Shaping a nanobody against a putative T6SS immunity lipoprotein

A loop methionine, surrounded by side chains of the starting nanobody, was the most distinctive residue of this site. It belonged to the target, a putative T6SS immunity periplasmic lipoprotein from Enterobacterales. All structures and binding effects described here were computed, with none measured in a laboratory.

Target sequence: MKKHLLLFVPLFLSGCPMGDRINQHPAQAEVINGKLCVFVNQKNVVKNENILNVRIWKGGNNKYVYDKSYAMNPIPLEAGKCIPEISDFNFVSGAIYSITIQTPLNPYKTKFIFNKDGDEVRLEK

Starting nanobody: QVKLEESGGGLVQAGGSLRLSCAASGRSVSEFDIGWFRQTPGKERELVAAIIREDGSTHYADSVKGRFTISRDNAKSTVYLQMNSLKPEDTAVYYCAAFDNSRITFYWGPGTQVTVSS

Computed backbone of the complex, before any changes:
Amino acid sequence: MKKHLLLFVPLFLSGCPMGDRINQHPAQAEVINGKLCVFVNQKNVVKNENILNVRIWKGGNNKYVYDKSYAMNPIPLEAGKCIPEISDFNFVSGAIYSITIQTPLNPYKTKFIFNKDGDEVRLEK
Amino acid sequence: QVKLEESGGGLVQAGGSLRLSCAASGRSVSEFDIGWFRQTPGKERELVAAIIREDGSTHYADSVKGRFTISRDNAKSTVYLQMNSLKPEDTAVYYCAAFDNSRITFYWGPGTQVTVSS
């Protein structure tokens, strides 16, 4: 529950006009056809919205390894659909990643260890 | 915080030109994706033109391509919208918006009216 955080979290002022609100909404990471697919399940999508930003964090880094705005060139968040910009990102085998898909209402997050041996991709969660 | 203020709106005859300015204070325009939006009564606000912080690339709505040009002057912390060959359907309130990618936040100016008479 966010408390009275006008001073600390200006993005989340006042009550919850959309009903229940949580700090984090899950995104999913799976291997489909040998490639990483990050998506948001239909049950987790609160509303049809556009993606404002995609961020990829690699463990051990002070900064995001991918941090792209779509606010002026919107991409719809389509439930269950792989996000191509994430699928096309060059992940390093053995590294831990955290990925955030940000919409106006919610961040959708997933975390995994990426492993690739030849053509075989595996994710550890 | 950043404060945005639009200027340059007004009444113009069809076929004429206007140049809108969006001045940023507090923080530089170079820190943001900047977009010009417009709104007519009873309709949702629509993106007209944008300039992207990271690479300076520009985007335009199909209805204004070839007629409108967005540009940025970092020294003056100002973004411009040159509007040529204006049509009555360009009549709207024009808003400047800045998107702070680091904070995932939009900042809006108060808007400036553009009226194109036929």

Residues were numbered sequentially along each chain, without an antibody scheme. The methionine, target M72, lay against binder D33 in CDR1, F37 and L47 in the framework, and A50 and I52 in CDR2. D33 also hydrogen-bonded to target S69, while CDR3 covered a neighboring surface that included target L52, N53, R55 and A71.

Grafting H59D, N101L and F106Y onto the starting design improved its predicted grip. In CDR2, position 59 gave up its contact with target N73. In CDR3, N101 had hydrogen-bonded to target N53, R55 and D67, whereas leucine rested against N53 and R55. Y106 kept the ring contact with target A71, reached M72, and added a hydrogen bond to the A71 backbone, something a phenylalanine side chain cannot offer. The pose shifted, bringing binder R53 into a salt bridge with target D67, moving binder I104 from target N53 to P104, and costing binder S102 its bond to target R55. No single mutation could be credited, and all three were carried forward.

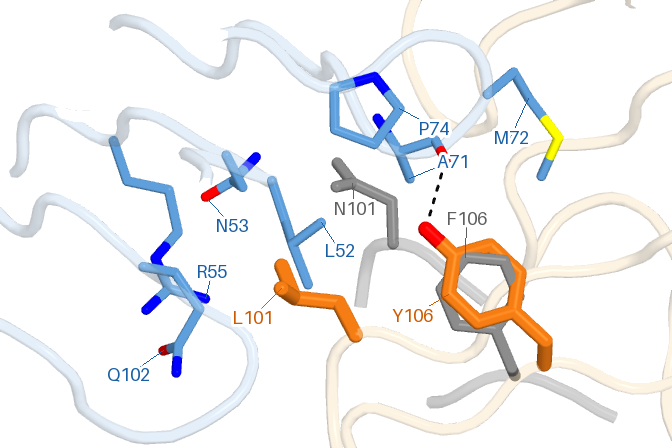
N101L and F106Y near target N53, R55, A71 and M72, with old side chains in gray, new ones in orange and target residues in blue. Only one of the repeated predictions is pictured each time, with dashes for its possible hydrogen bonds; the text follows the consensus of the predictions, so the two can differ.

The candidate bearing D59H, D100E and Y106F was predicted to stick far worse than the best design so far. It had no reliable placement on the target. Neither binder D59 nor D100 had made steady contact, so losing the tyrosine hydroxyl and its bond to target A71 was the likeliest cause.

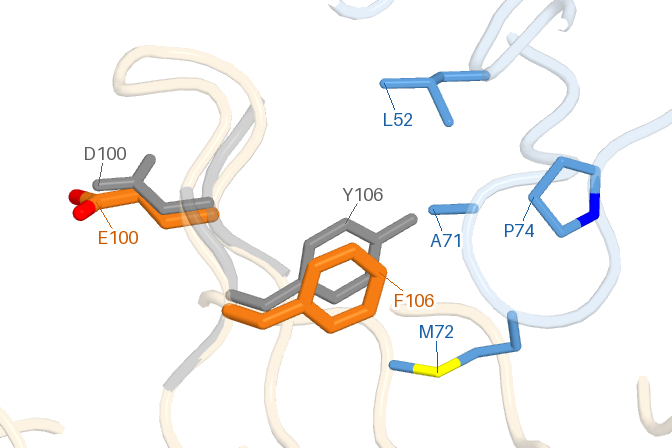
Y106F and D100E near target L52, A71, M72 and P74.

Following D33K, R53K and F99L, the target was expected to be bound far less well. The pose became uncertain. Lysine reversed the charge of the residue bonded to target S69, a second lysine replaced the arginine paired with target D67, and leucine removed the ring lying on target L52 and A71. Any of these could have mattered.

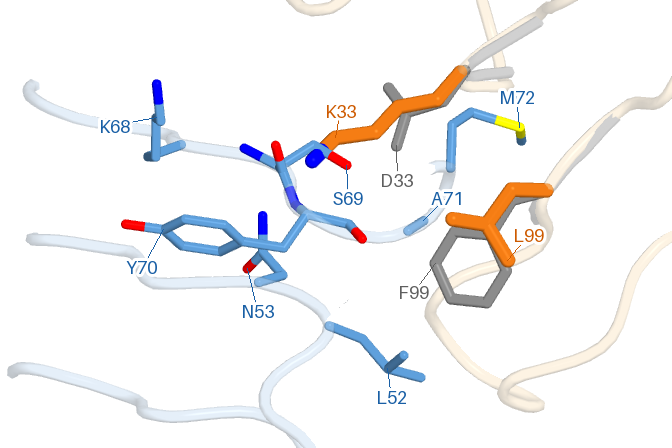
F99L and D33K, laid onto the earlier pose, near target L52, S69 and A71.

Introducing L101F and I104P greatly loosened the modelled grip, and no convincing complex emerged. Phenylalanine may have been too bulky for the leucine's place against target N53 and R55. Proline removed the branched side chain touching target Q102 and P104, and may also have constrained the CDR3 backbone.

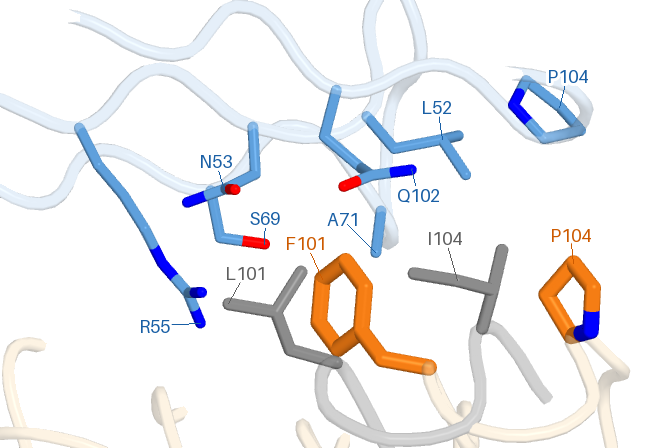
L101F and I104P near target N53, R55, Q102 and P104.

The binder with R53A, R103T and I104L was computed to stick far worse. Alanine could not maintain the salt bridge to target D67, and the nanobody settled in a different pose. L104 lay on another patch, including target W57 and Y97, and T103 grazed target I96 and K111. The relocation suggested that the salt bridge had helped to set the original orientation.

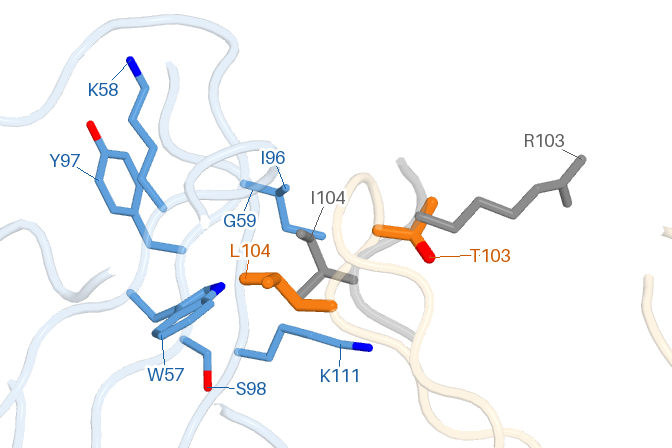
I104L and R103T near target W57, I96, Y97 and K111, with the old binder laid onto the new pose.

After I34Y, R53N and L101Y, predicted binding fell sharply, with no dependable pose. Neutral asparagine again removed the charge facing target D67. Large rings also arrived at position 34, which had only brushed target M72, and at 101, beside target N53 and R55, so crowding was another possible cause.

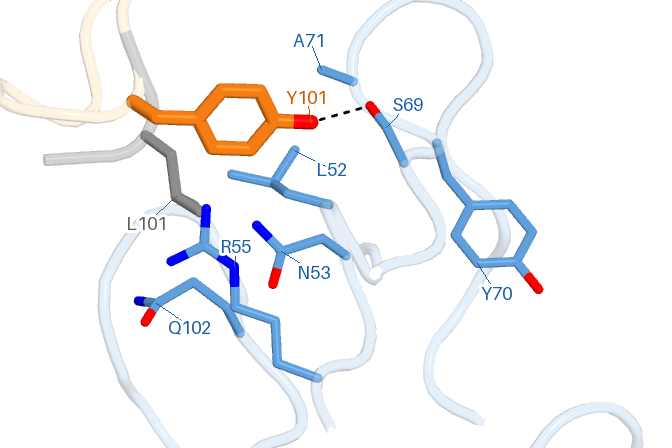
L101Y near target L52, N53, R55 and Q102.

Adding A97G and Y106I weakened the predicted hold severely and left the placement unresolved. Binder A97 had only skimmed target M72, though glycine might have loosened the base of CDR3. Isoleucine at 106 offered neither the flat ring that had covered target A71 and M72 nor a hydroxyl for the A71 backbone.

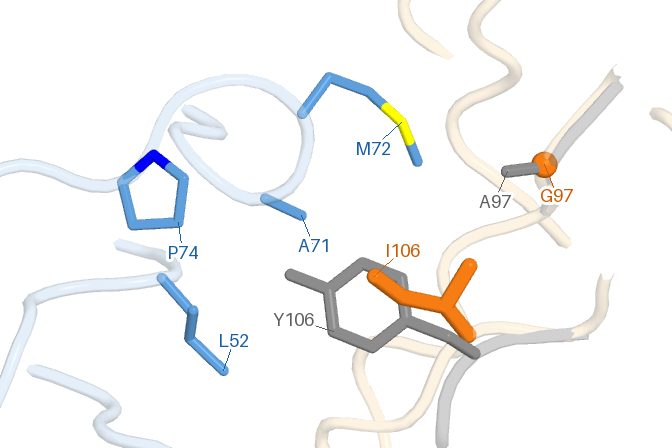
Y106I and A97G, laid onto the earlier pose, near target A71, M72 and P74.

The candidate carrying D33L, I34V and Y106W was expected to adhere far less well. Its position on the target was unclear. Leucine could not reproduce the hydrogen bond from D33 to target S69, and tryptophan, though aromatic, probably could not reach the target A71 backbone as tyrosine had. I34V trimmed a residue at the margin of the interface.

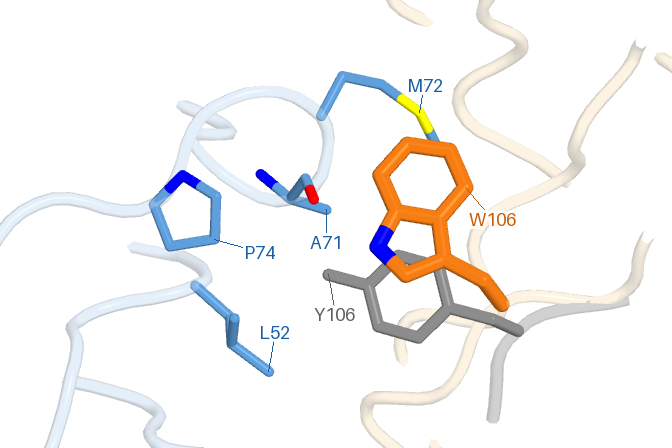
Y106W, laid onto the earlier pose, near target L52, A71 and M72.

Following G35L, I104L and Y106E, modelled binding was far poorer, and no pose could be trusted. Glutamate put a charge where the tyrosine ring had met nonpolar target A71 and M72. Leucine at 35 added bulk close to that methionine, and leucine at 104 changed the shape presented to target Q102 and P104.

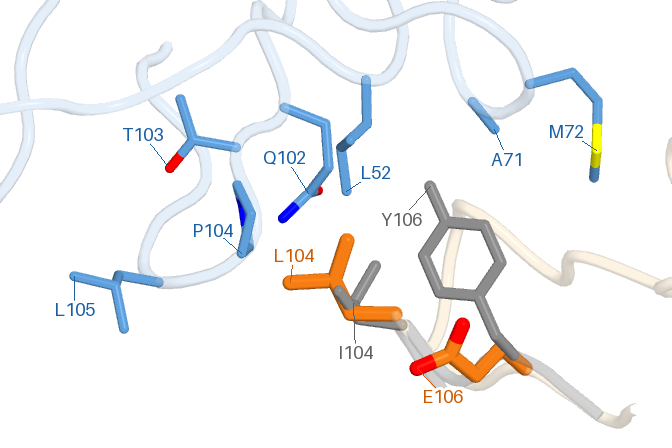
I104L and Y106E, laid onto the earlier pose, near target A71, M72, Q102 and P104.

Grafting F99L and I104W onto the best design so far greatly reduced its predicted grip. With no credible complex, only the old contacts offered a clue. The side chain on target L52 and A71 shrank while the one on target Q102 and P104 grew, suggesting that hydrophobic character was not enough without a matching shape.

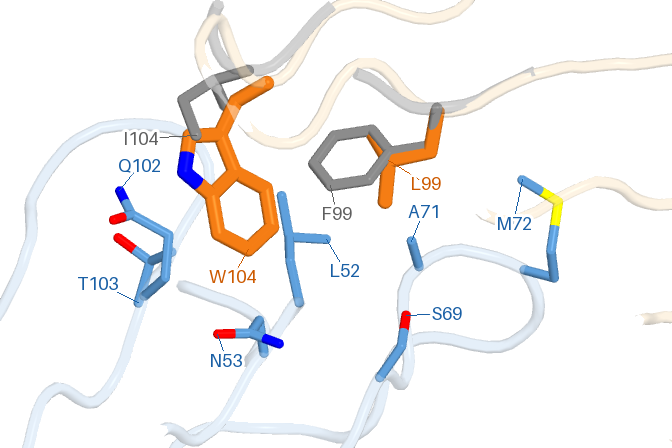
I104W and F99L, laid onto the earlier pose, near target L52, A71 and Q102.

The binder bearing I34L and I52E was predicted to stick better than the best design so far. Binder I52, which had rested on target S69 since the early shift in pose, could offer only nonpolar contact. Glutamate lay along target K68 and S69, forming a salt bridge with the lysine and a hydrogen bond to the serine backbone. Binder E54 also came against target D67, and A97 against target M72. L34 stayed peripheral, so the glutamate was the more plausible contributor, although it was not tested alone. Both mutations were kept.

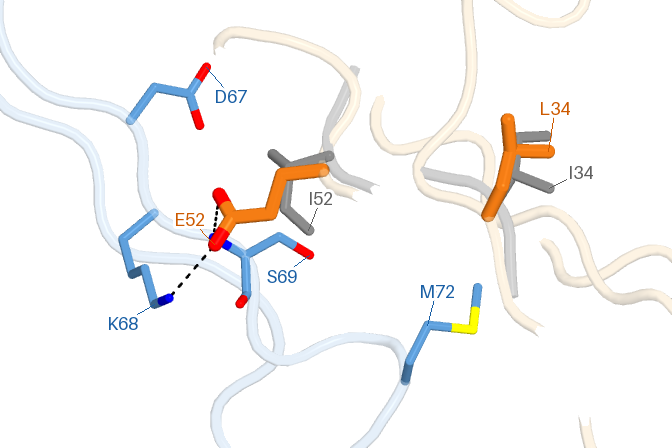
I52E and I34L near target D67, K68, S69 and M72.

With A98F and I104F in place, the target was expected to be held far more weakly. The candidate found no well-defined position. Binder A98 had been in only faint contact with target M72 and may have had no room for a ring. At 104, phenylalanine may have fitted target Q102 and P104 less well than the compact isoleucine.

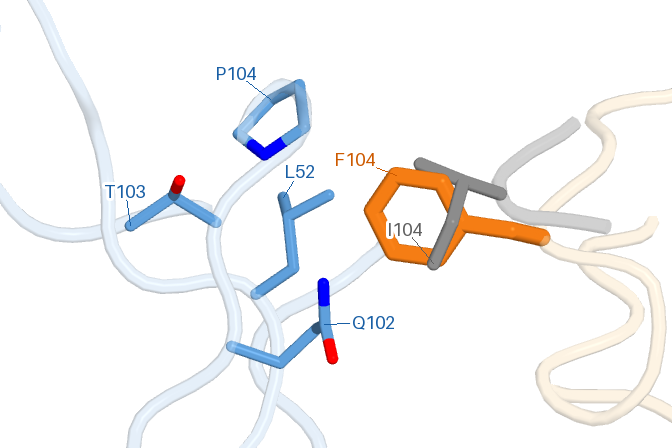
I104F near target L52, Q102, T103 and P104.

Introducing D33N and E52L sharply loosened the computed grip and left the pose in doubt. Leucine could make neither the salt bridge to target K68 nor the bond to the target S69 backbone. Asparagine could in principle still hydrogen-bond, but lacked the charge of D33. Earlier designs had managed with nonpolar isoleucine at binder position 52, so D33N may well have shared the blame.

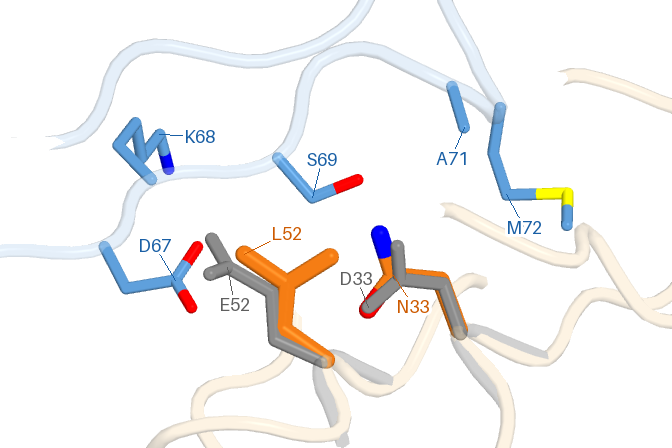
E52L and D33N, laid onto the earlier pose, near target K68, S69 and M72.

The candidate with E54S alone was predicted to stick better than the best design so far. In CDR2, E54 had placed its negative charge close to that of target D67. Serine kept the contact, removed the likely repulsion and hydrogen-bonded to the D67 backbone. Here the gain could be assigned to one mutation, and it was retained.

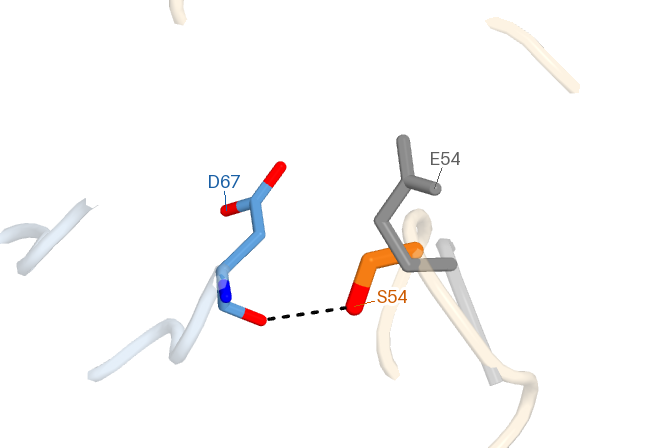
E54S beside target D67.

Following G35V, A98Y and F99W, predicted binding was far worse, with no reliable arrangement of the two proteins. Each mutation added bulk, at the small binder residues bordering target M72 or at the ring on target L52 and A71. Overfilling this region was a reasonable explanation.

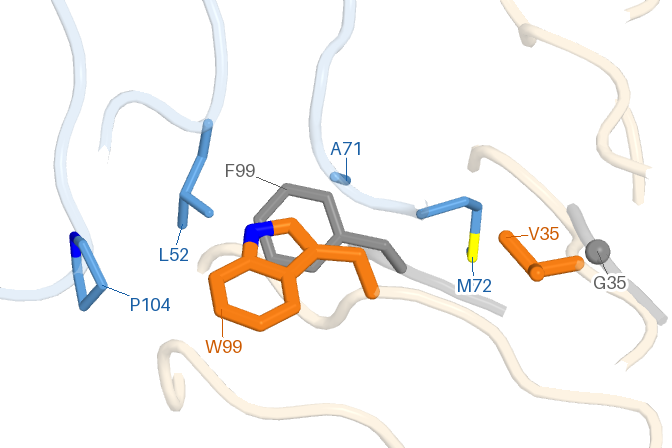
F99W and G35V, laid onto the earlier pose, near target L52, A71 and M72.

The best design overall combined I34L, I52E, E54S, H59D, N101L and F106Y. It was predicted to bind far better than the starting nanobody, with a confidently modelled interface.

Final sequence: QVKLEESGGGLVQAGGSLRLSCAASGRSVSEFDLGWFRQTPGKERELVAAIERSDGSTDYADSVKGRFTISRDNAKSTVYLQMNSLKPEDTAVYYCAAFDLSRITYYWGPGTQVTVSS

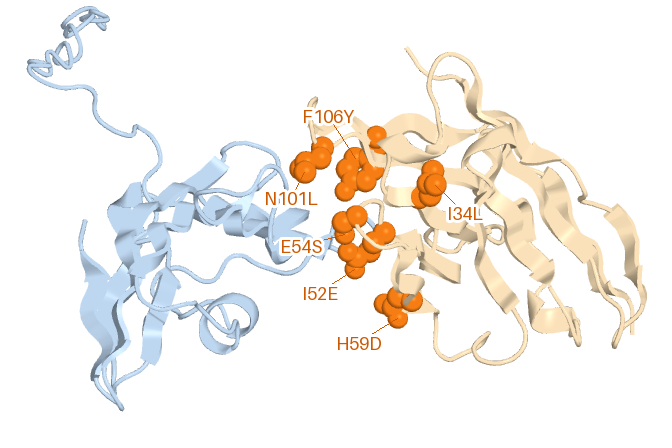
The final complex, with the target in pale blue, the binder in pale orange and side chains that differ from the start as orange spheres.

The predictions favored a nonpolar cradle for target M72, built from binder F37, L47, A50 and A97. Beside it, they favored closely fitted CDR3 side chains: F99 on target L52 and A71, L101 on target N53, R55 and Q102, I104 on target Q102 and P104, and Y106 with both a ring and a hydroxyl for target A71. Along the target strand from D67 to S69, they preferred polar partners: positive R53 and small, neutral S54 for D67, negative E52 for K68, and D33 for S69.

The predictions disfavored an acid at binder position 54, next to target D67. Designs also fared poorly when they replaced binder D33, R53, F99, I104 or Y106, put a ring at 101, or enlarged G35 or A98, though those warnings came from combined mutations and were less certain for any one position.